The binder covered a largely nonpolar surface of the target, a protein with a bacterial bifunctional deaminase-reductase C-terminal domain. Short helices rich in alanine and leucine formed much of this surface, and the neighbouring loops added aromatic, proline and backbone contacts. The binder was a 65-residue minibinder with three helices.

Target sequence: MRDLVYYVATSIDGFIADVDGDFSAFPQDPATLAALFDRYPETCPTHARTALGVSGQSRRFDTVIMGYRTYEPALAAGLPGGAYPHLRQIIATHRSVPDTPNLAAISGDLPAHIARLKGQPGRDIWLCGGADLAAQLIDHIDEFQIKVNPVVLGSGIPLVSMSGPSVGFRLTGSELLPGGVALLTYRAR

Starting binder sequence: MTFERAKELAKRINKARKEKGIKKKIRIGPIEASSLQAGLKENPKFEEDLKKLGLEDVIEELKNS

The two are predicted to dock like this:
Amino acid sequence: MRDLVYYVATSIDGFIADVDGDFSAFPQDPATLAALFDRYPETCPTHARTALGVSGQSRRFDTVIMGYRTYEPALAAGLPGGAYPHLRQIIATHRSVPDTPNLAAISGDLPAHIARLKGQPGRDIWLCGGADLAAQLIDHIDEFQIKVNPVVLGSGIPLVSMSGPSVGFRLTGSELLPGGVALLTYRAR
Amino acid sequence: MTFERAKELAKRINKARKEKGIKKKIRIGPIEASSLQAGLKENPKFEEDLKKLGLEDVIEELKNS
Repeated sequence: MRDLVYYVATSIDGFIADVDGDFSAFPQDPATLAALFDRYPETCPTHARTALGVSGQSRRFDTVIMGYRTYEPALAAGLPGGAYPHLRQIIATHRSVPDTPNLAAISGDLPAHIARLKGQPGRDIWLCGGADLAAQLIDHIDEFQIKVNPVVLGSGIPLVSMSGPSVGFRLTGSELLPGGVALLTYRAR
Repeated sequence: MTFERAKELAKRINKARKEKGIKKKIRIGPIEASSLQAGLKENPKFEEDLKKLGLEDVIEELKNS
């Protein structure tokens, strides 16, 4: 069965962006970016690979799932085909997306869609964000990989925006990366 | 083009869009330069939209960096 992995950056205090969706406060040292994209080259936006010297083959993911607000910045930058056309891109939205082989929209019962996807042949699935989509899929998240950045935002978009009972996870890894980033890995119990 | 300059150009586009009531925003992150230049190269509608916002100097800088 394919893993659904929520792989995302946060502040020390658990926010993935400020209230406006801006994460420029997160440091992006070249050494940090090199380490992150050596780990998962497929998570580098395709149009940034040359500028960042990223040439590796995909290591874990063949599919990325995101909410519309996570997709929209690519659209706003003139890239309606998305940031990750080298992956199967699934956008959780009722809105139209371009008709391309590696871009599709889903809506309705998102947990049921994800359960079907996890049962199909393939590699692991990257949940890119955001907080609302992570909340809707919380019972299907097999792994968190949280890149904790050395900054406090004080407020913003939380890692998961949910109001139900807490959901427990098991710490399975921690790793220090360049630039003061701690990568924490939690798996479903 | 530097990440700091790319962030400034993205902020100018977002400001011009806000003034026109256009709600979609470019995310202000450290790799915007690659996305903006790629968007301009790959999407003629993006260039047309920036021209309608009066951002010809932004277009020129993105093309020449």

All structures and binding outcomes here were computed, and none was checked by experiment. Each mutant was built from and compared with the working design, the best one up to that point, which at first was the starting binder.

## Mutant 1: S35E

Ser35, in the binder's second helix, only grazed target Ala77 and Leu79. With glutamate there, predicted affinity fell. Glu35 rested against target Leu79, and binder Lys24 reached target Leu75. A carboxylate beside a leucine may have cost more in lost hydration than the contact returned.

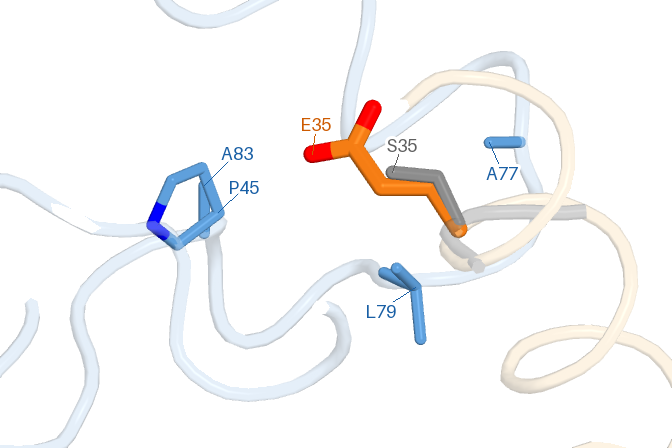
S35E near target Ala77 and Leu79, with the old side chain in gray, the new one in orange and the target's residues in blue. Here and below, any dashes link polar atoms that lie close in one sampled model; a bond that most other predictions lack is treated as absent in the text.

## Mutant 2: L36F

L36F enlarged the next residue of that helix, a leucine lying against target Ala77. The mutant was predicted to bind more weakly. Phe36 found no partner beyond Ala77. Binder Arg27 gained a hydrogen bond to the target's Gly21 backbone, while binder Lys24 left target Glu72, so the rigid ring may have shifted the fit.

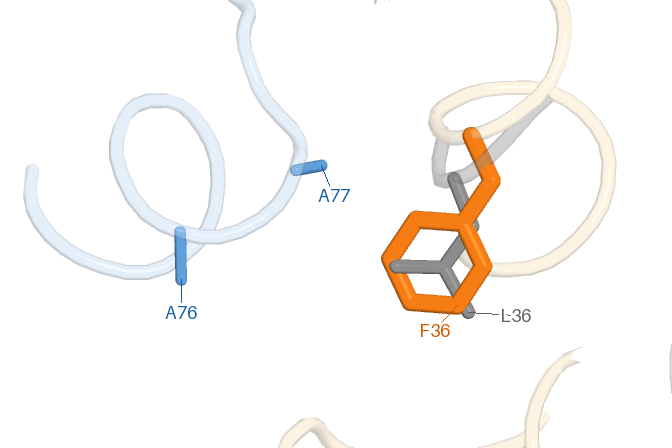
L36F beside target Ala76 and Ala77.

## Mutant 3: I31W, E32A, S34V

These edits all lay in the binder's second helix, where Ile31 touched target Pro45, Glu32 had no stable partner, and Ser34 touched target Ala48. Predicted affinity stayed about level, and the working design was retained. Trp31 spread across target Leu33, Phe37, Pro45 and Leu52, Val34 met His47 and Ala48, and Ala32 remained out of contact. The broader nonpolar coverage brought no net gain, though opposing effects could have cancelled.

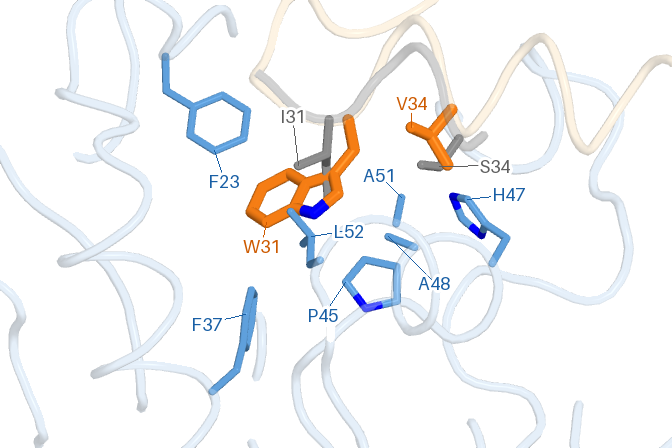
I31W and S34V among target Phe37, Pro45, His47, Ala48 and Leu52.

## Mutant 4: R27W

Arg27, in the loop between the binder's first two helices, lay against target Phe23 and Pro73. Replacing it with tryptophan was predicted to impair binding. Trp27 kept both partners and added target Gly21, and binder Ile28 met target Ser24. Nonpolar contact alone therefore seemed insufficient here, and arginine's flexibility or charged tip may have mattered.

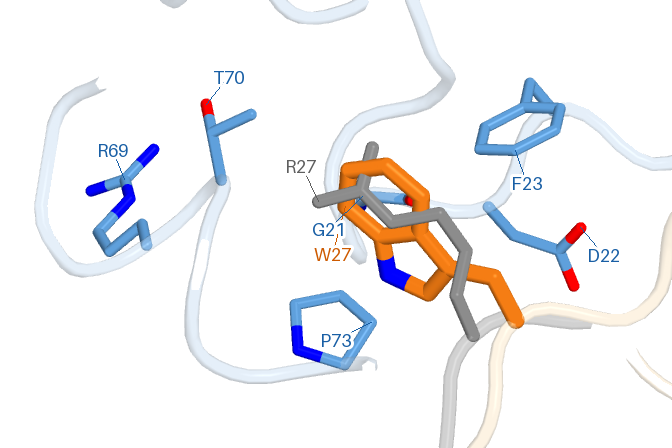
R27W with target Gly21, Phe23 and Pro73.

## Mutant 5: K24S

In the same binder loop, Lys24 stretched along target Glu72 and Ala76. Predicted affinity was lower with serine in its place. Ser24 still touched Glu72 but no longer reached Ala76. Lysine probably served in two ways, covering the alanine with its hydrocarbon stem and placing a positive charge near the glutamate.

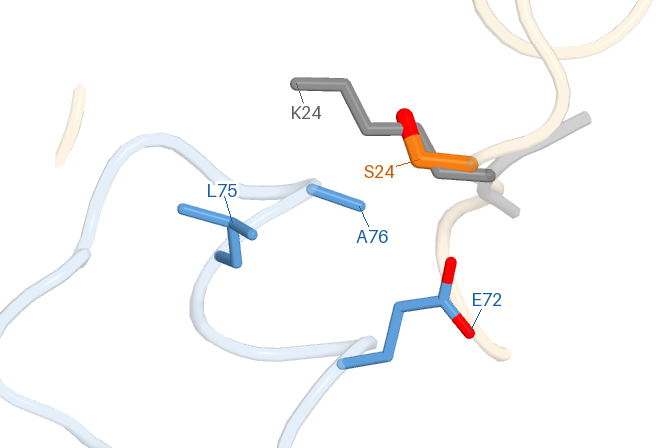
K24S alongside target Glu72, Leu75 and Ala76.

## Mutant 6: R27A, S34T, F46L

Before these edits, binder Arg27 contacted target Phe23 and Pro73, Ser34 contacted Ala48, and Phe46, in the third helix, covered Ala77 and Gly78. Together the edits lowered predicted affinity. Ala27 merely brushed target Gly21 and Pro73, and Leu46 kept only Gly78, although Thr34 added Ala51. Binder Arg17 also lost its hold on target Ala76, and a new salt bridge from binder Lys18 to target Asp22 did not make up the difference. Shrinking two interface side chains was a plausible cause, but no edit could be singled out.

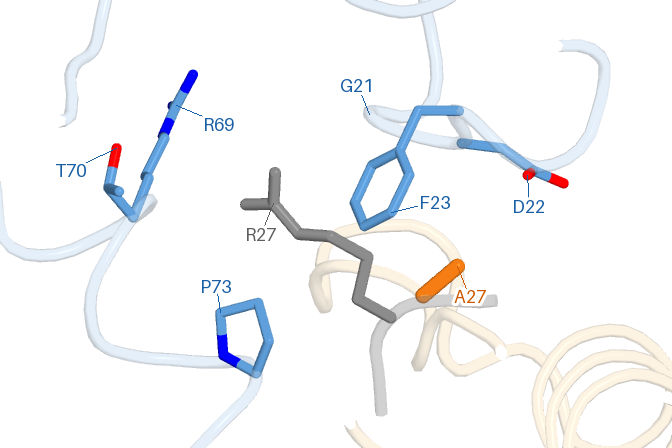
R27A near target Gly21, Phe23 and Pro73.

## Mutant 7: R27K

R27K kept the positive charge at the binder position facing target Phe23 and Pro73. Predicted affinity fell. Lys27 stayed on Pro73 and hydrogen-bonded to the target's Gly21 backbone, but it left Phe23, and binder Glu42 lost its hydrogen bond to target His47. Charge alone apparently could not stand in for arginine's long reach and flat guanidinium group.

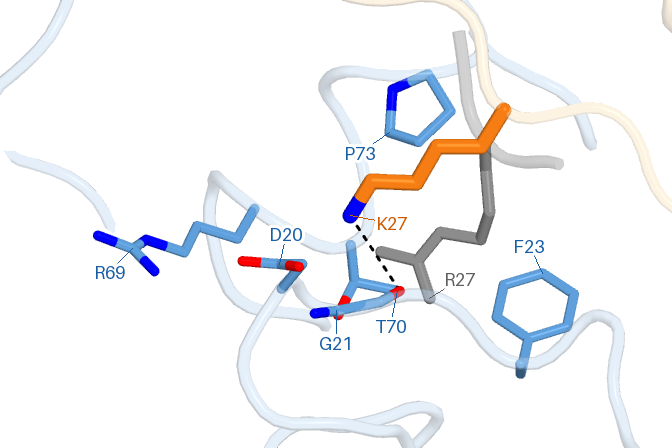
R27K with target Gly21, Phe23 and Pro73.

## Mutant 8: R27Y

Here tyrosine, a ring with a polar tip, replaced the binder arginine on target Phe23 and Pro73. The result was predicted to bind more weakly. Tyr27 touched target Gly21 and Pro73 but not Phe23, and binder Lys24 slipped off target Glu72. Since tryptophan had retained Phe23 and also fared worse, the site seemed to prefer arginine's whole combination of shape and charge.

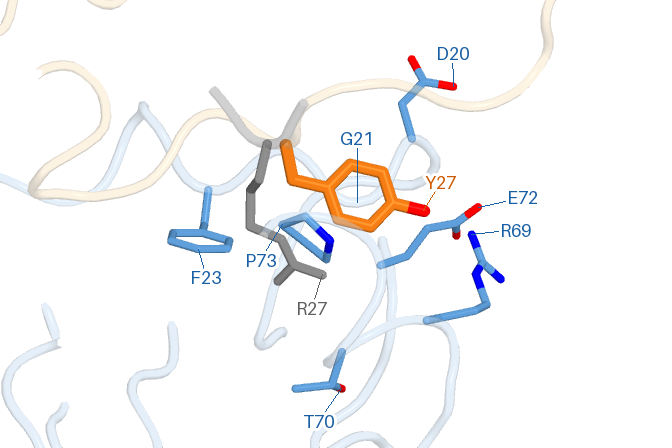
R27Y near target Gly21, Phe23 and Pro73.

## Mutant 9: F3V, I26V, I28V

Three binder residues became valine. Phe3, in the first helix, had touched target Leu52, while in the loop Ile26 had sat on Ala76 and Ala77 and Ile28 had skimmed Asp22, Phe23 and Ser24. Predicted affinity rose, and this mutant became the working design. Val3 made no lasting target contact, Val26 kept both alanines, and Val28 stayed at the margin. Binder Ala38 gained target Leu79. Smaller side chains may have let the binder settle more comfortably, but the contribution of each edit was unresolved.

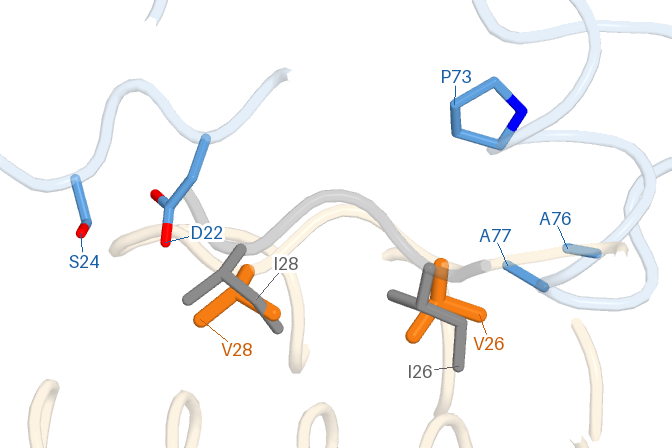
I26V and I28V near target Asp22, Ser24, Ala76 and Ala77.

## Mutant 10: R17E

From the binder's first helix, Arg17 leaned on target Ala76 and hydrogen-bonded to its backbone. When R17E reversed the charge, predicted affinity fell sharply. The mutant could not be placed reliably on the target, so its contacts were unknown. Ala76 lay near the end of a helix, where exposed carbonyl oxygens welcome a positive hydrogen-bond donor, and glutamate would probably have been repelled.

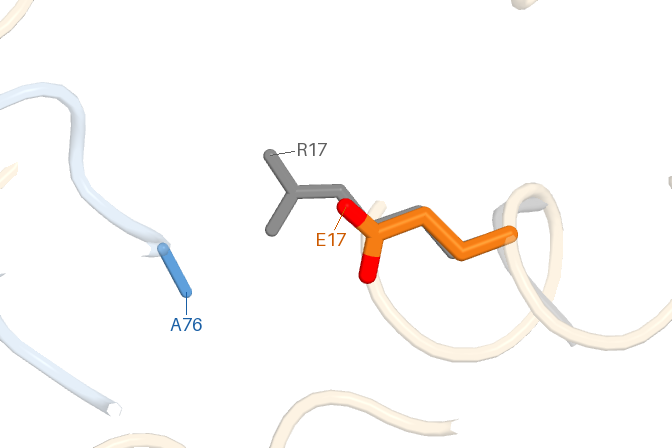
R17E beside target Ala76, with the mutant laid onto the earlier design's pose.

## Mutant 11: K25E

Binder loop residue Lys25 made only glancing contact with target Asp20, Pro73 and Ala76. A glutamate at this position was predicted to impair binding. Glu25 still skimmed Pro73 and Ala76 but no longer Asp20. Farther away, binder Ile31 left target Leu52 and binder Glu42 lost its bond to target His47, which binder Ser35 now touched. Repulsion from the acidic Asp20 may have unsettled the pose.

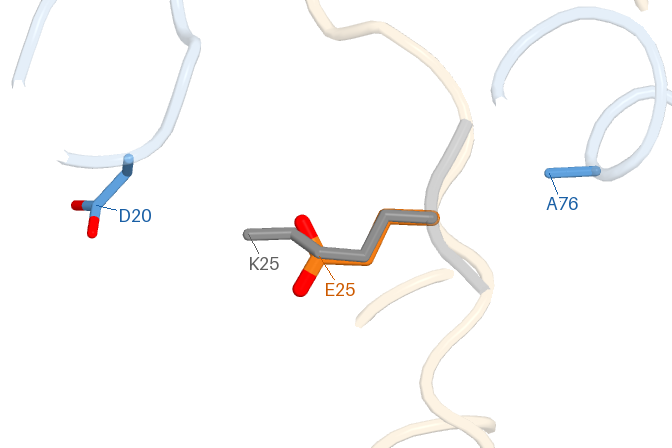
K25E with target Asp20 and Ala76.

## Mutant 12: S34V

S34V was now made alone, replacing the second-helix serine that touched target Ala48. This mutant was predicted to bind more tightly and was carried forward as the working design. Val34 covered both Ala48 and Ala51 of the target, although binder Ile31 left target Pro45 and binder Glu42 lost its hydrogen bond to target His47. A small nonpolar side chain probably matched the alanines' methyl groups better than a hydroxyl did. In mutant 3, the accompanying edits or the different background may have hidden this benefit.

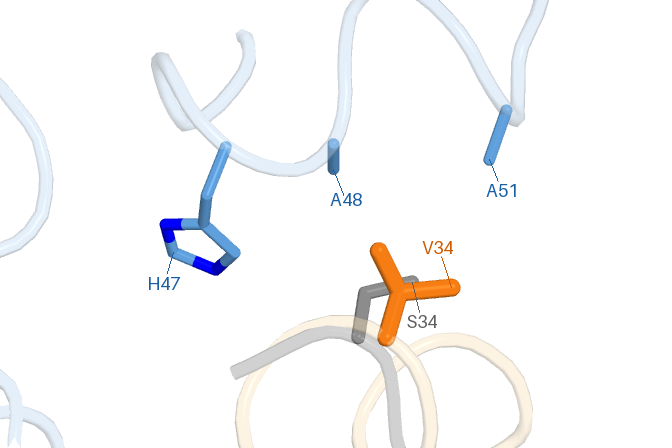
S34V facing target His47, Ala48 and Ala51.

## Mutant 13: R17M

R17M put a long, uncharged side chain in place of the binder arginine that touched target Ala76 and bonded to its backbone. Predicted affinity was lower. Met17 scarcely reached Ala76 and could not donate the hydrogen bond. Binder Ile31 and Glu42 recovered their contacts with target Pro45 and His47, but this did not compensate. Losing the donor seemed costly in itself, and introducing a negative charge, as in mutant 10, more so.

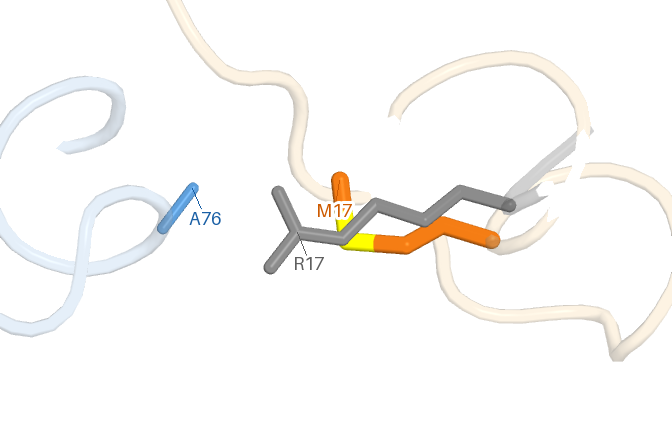
R17M next to target Ala76.

## Mutant 14: I31V

Binder Ile31, which now rested on target Leu33 and Leu52, was shortened to valine. Predicted affinity was essentially unchanged, and the working design kept its isoleucine. Val31 touched target Leu33, Phe37, Pro45 and Leu52, just as tryptophan had, and binder Glu42 bonded to target His47 again. This hydrophobic patch appeared to accept side chains of quite different sizes without rewarding extra contacts.

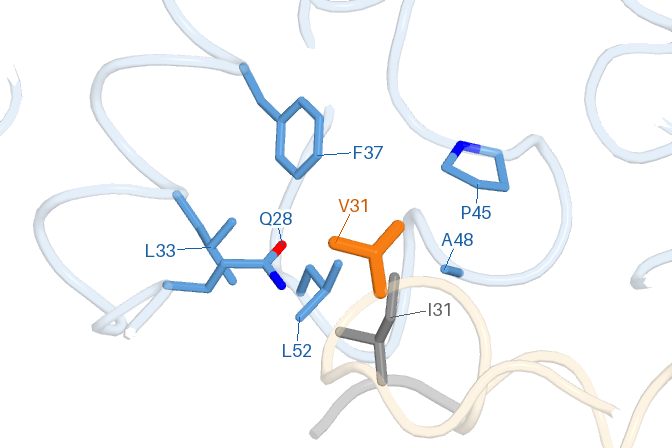
I31V among target Leu33, Phe37, Pro45 and Leu52.

## Mutant 15: R17W, K25L, L36F

These edits replaced binder Arg17, bonded to the target's Ala76 backbone, Lys25, at the fringe of Asp20, Pro73 and Ala76, and Leu36, on Ala77. The combination was predicted to bind far more weakly. Trp17 touched Ala76 without a hydrogen bond, Leu25 stayed peripheral, and Phe36 remained on Ala77. The binder's loop also loosened: Lys24 left target Glu72, Val26 left Ala77, and Arg27 lost a hydrogen bond that it made to the Thr70 backbone in the working design. Edits at each of these positions had lowered predicted affinity singly, so several penalties may have accumulated.

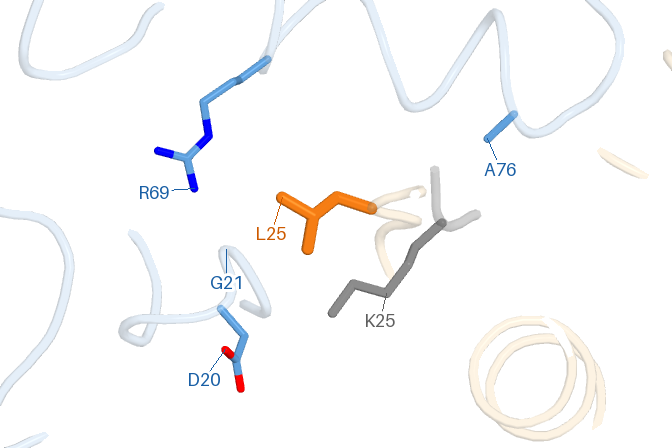
K25L near target Asp20, Gly21 and Ala76.

## Mutant 16: V28L, P30S, F46Y

In the binder's loop, Val28 lightly touched target Ser24 and Pro30 met Gln28, while third-helix Phe46 covered Ala77 and Gly78. With all three replaced, predicted affinity was much lower. No trustworthy arrangement of the complex emerged, leaving no contacts to explain the result. Losing proline's rigidity or adding a hydroxyl at a nonpolar contact could have contributed, but neither was tested alone.

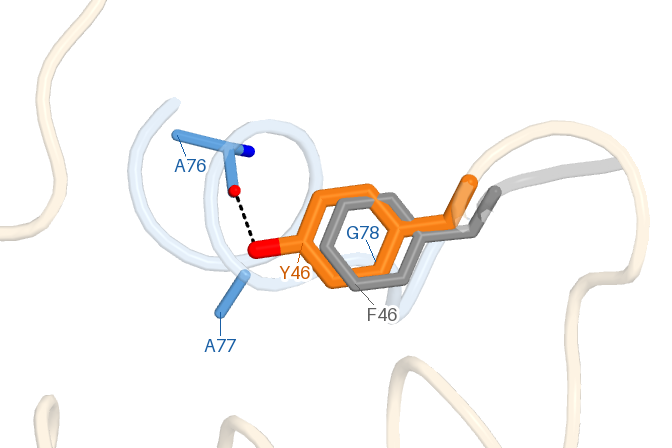
F46Y beside target Ala76, Ala77 and Gly78.

## Mutant 17: V26T

V26T exchanged a methyl group for a hydroxyl on the binder loop residue seated on target Ala76 and Ala77. Predicted affinity fell steeply. Thr26 lost Ala77 and only brushed Ala76. Threonine is nearly the same shape as valine, so polarity was the likely problem, with the alanine side chains offering the hydroxyl no partner.

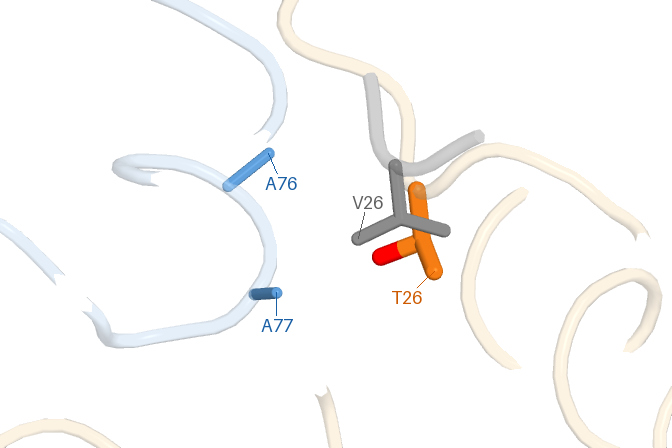
V26T facing target Ala76 and Ala77.

## Mutant 18: K24R, P30M, E42K

Binder Lys24 had lain along target Glu72 and Ala76, Pro30 had met Gln28, and Glu42 had just grazed Leu79. Changing them together was predicted to impair binding severely. Yet Arg24 formed a salt bridge with target Glu72 and added Leu75, and binder Met30, Ile31 and Glu32 hydrogen-bonded to target Gln28, while Lys42 stayed marginal. These contacts did not explain the loss. Both mutants lacking Pro30 fared far worse, hinting that it shaped the loop, though each carried other edits.

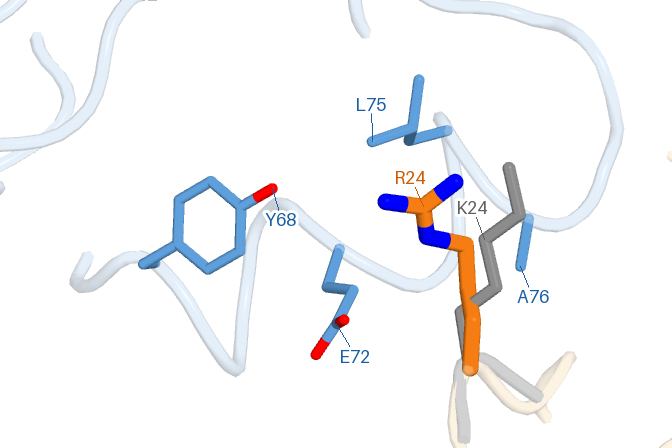
K24R with target Glu72, Leu75 and Ala76.

## The resulting design

The best design overall was mutant 12, which carried F3V, I26V, I28V and S34V. Its predicted affinity was much higher than that of the starting binder, and its interface was modelled with confidence.

Final binder sequence: MTVERAKELAKRINKARKEKGIKKKVRVGPIEAVSLQAGLKENPKFEEDLKKLGLEDVIEELKNS

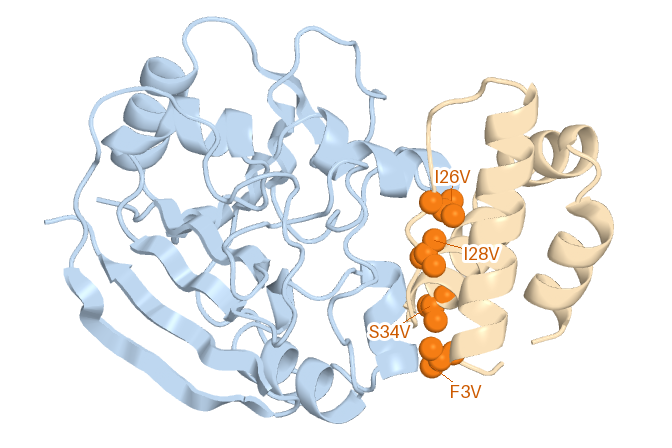
The whole final complex, with the target in pale blue, the binder in pale orange and the side chains that differ from the start as orange spheres.

## What the target asked of a binder

The predictions favored close coverage of the target's helix around Ala76 and Ala77. That meant arginine at binder position 17 to bond to the Ala76 backbone, a long basic residue such as lysine at 24 along Glu72, and valine or a similar nonpolar residue at 26. At 27, arginine outperformed every replacement tried, lying on target Phe23 and Pro73 and bonding to the Thr70 backbone. Binder Leu36 and Phe46 completed the cover over target Ala77 and Gly78.

Along the binder's second helix, the predictions favored valine at 34 against target Ala48 and Ala51, and tolerated different hydrophobic residues at 31 against Leu33 and Leu52. Binder Ser35 and Asn43 supplied hydrogen bonds to target His47 and the Gly78 backbone, and Pro30 seemed worth keeping, on indirect evidence.

They disfavored glutamate at binder positions 17, 25 and 35, a hydroxyl at 26, a short side chain at 24, and aromatic rings at 27 and 36. Added bulk and extra contacts were poor guides to predicted affinity on this surface, which favored compact nonpolar side chains on its alanines and basic ones near its backbone oxygens and acidic residues.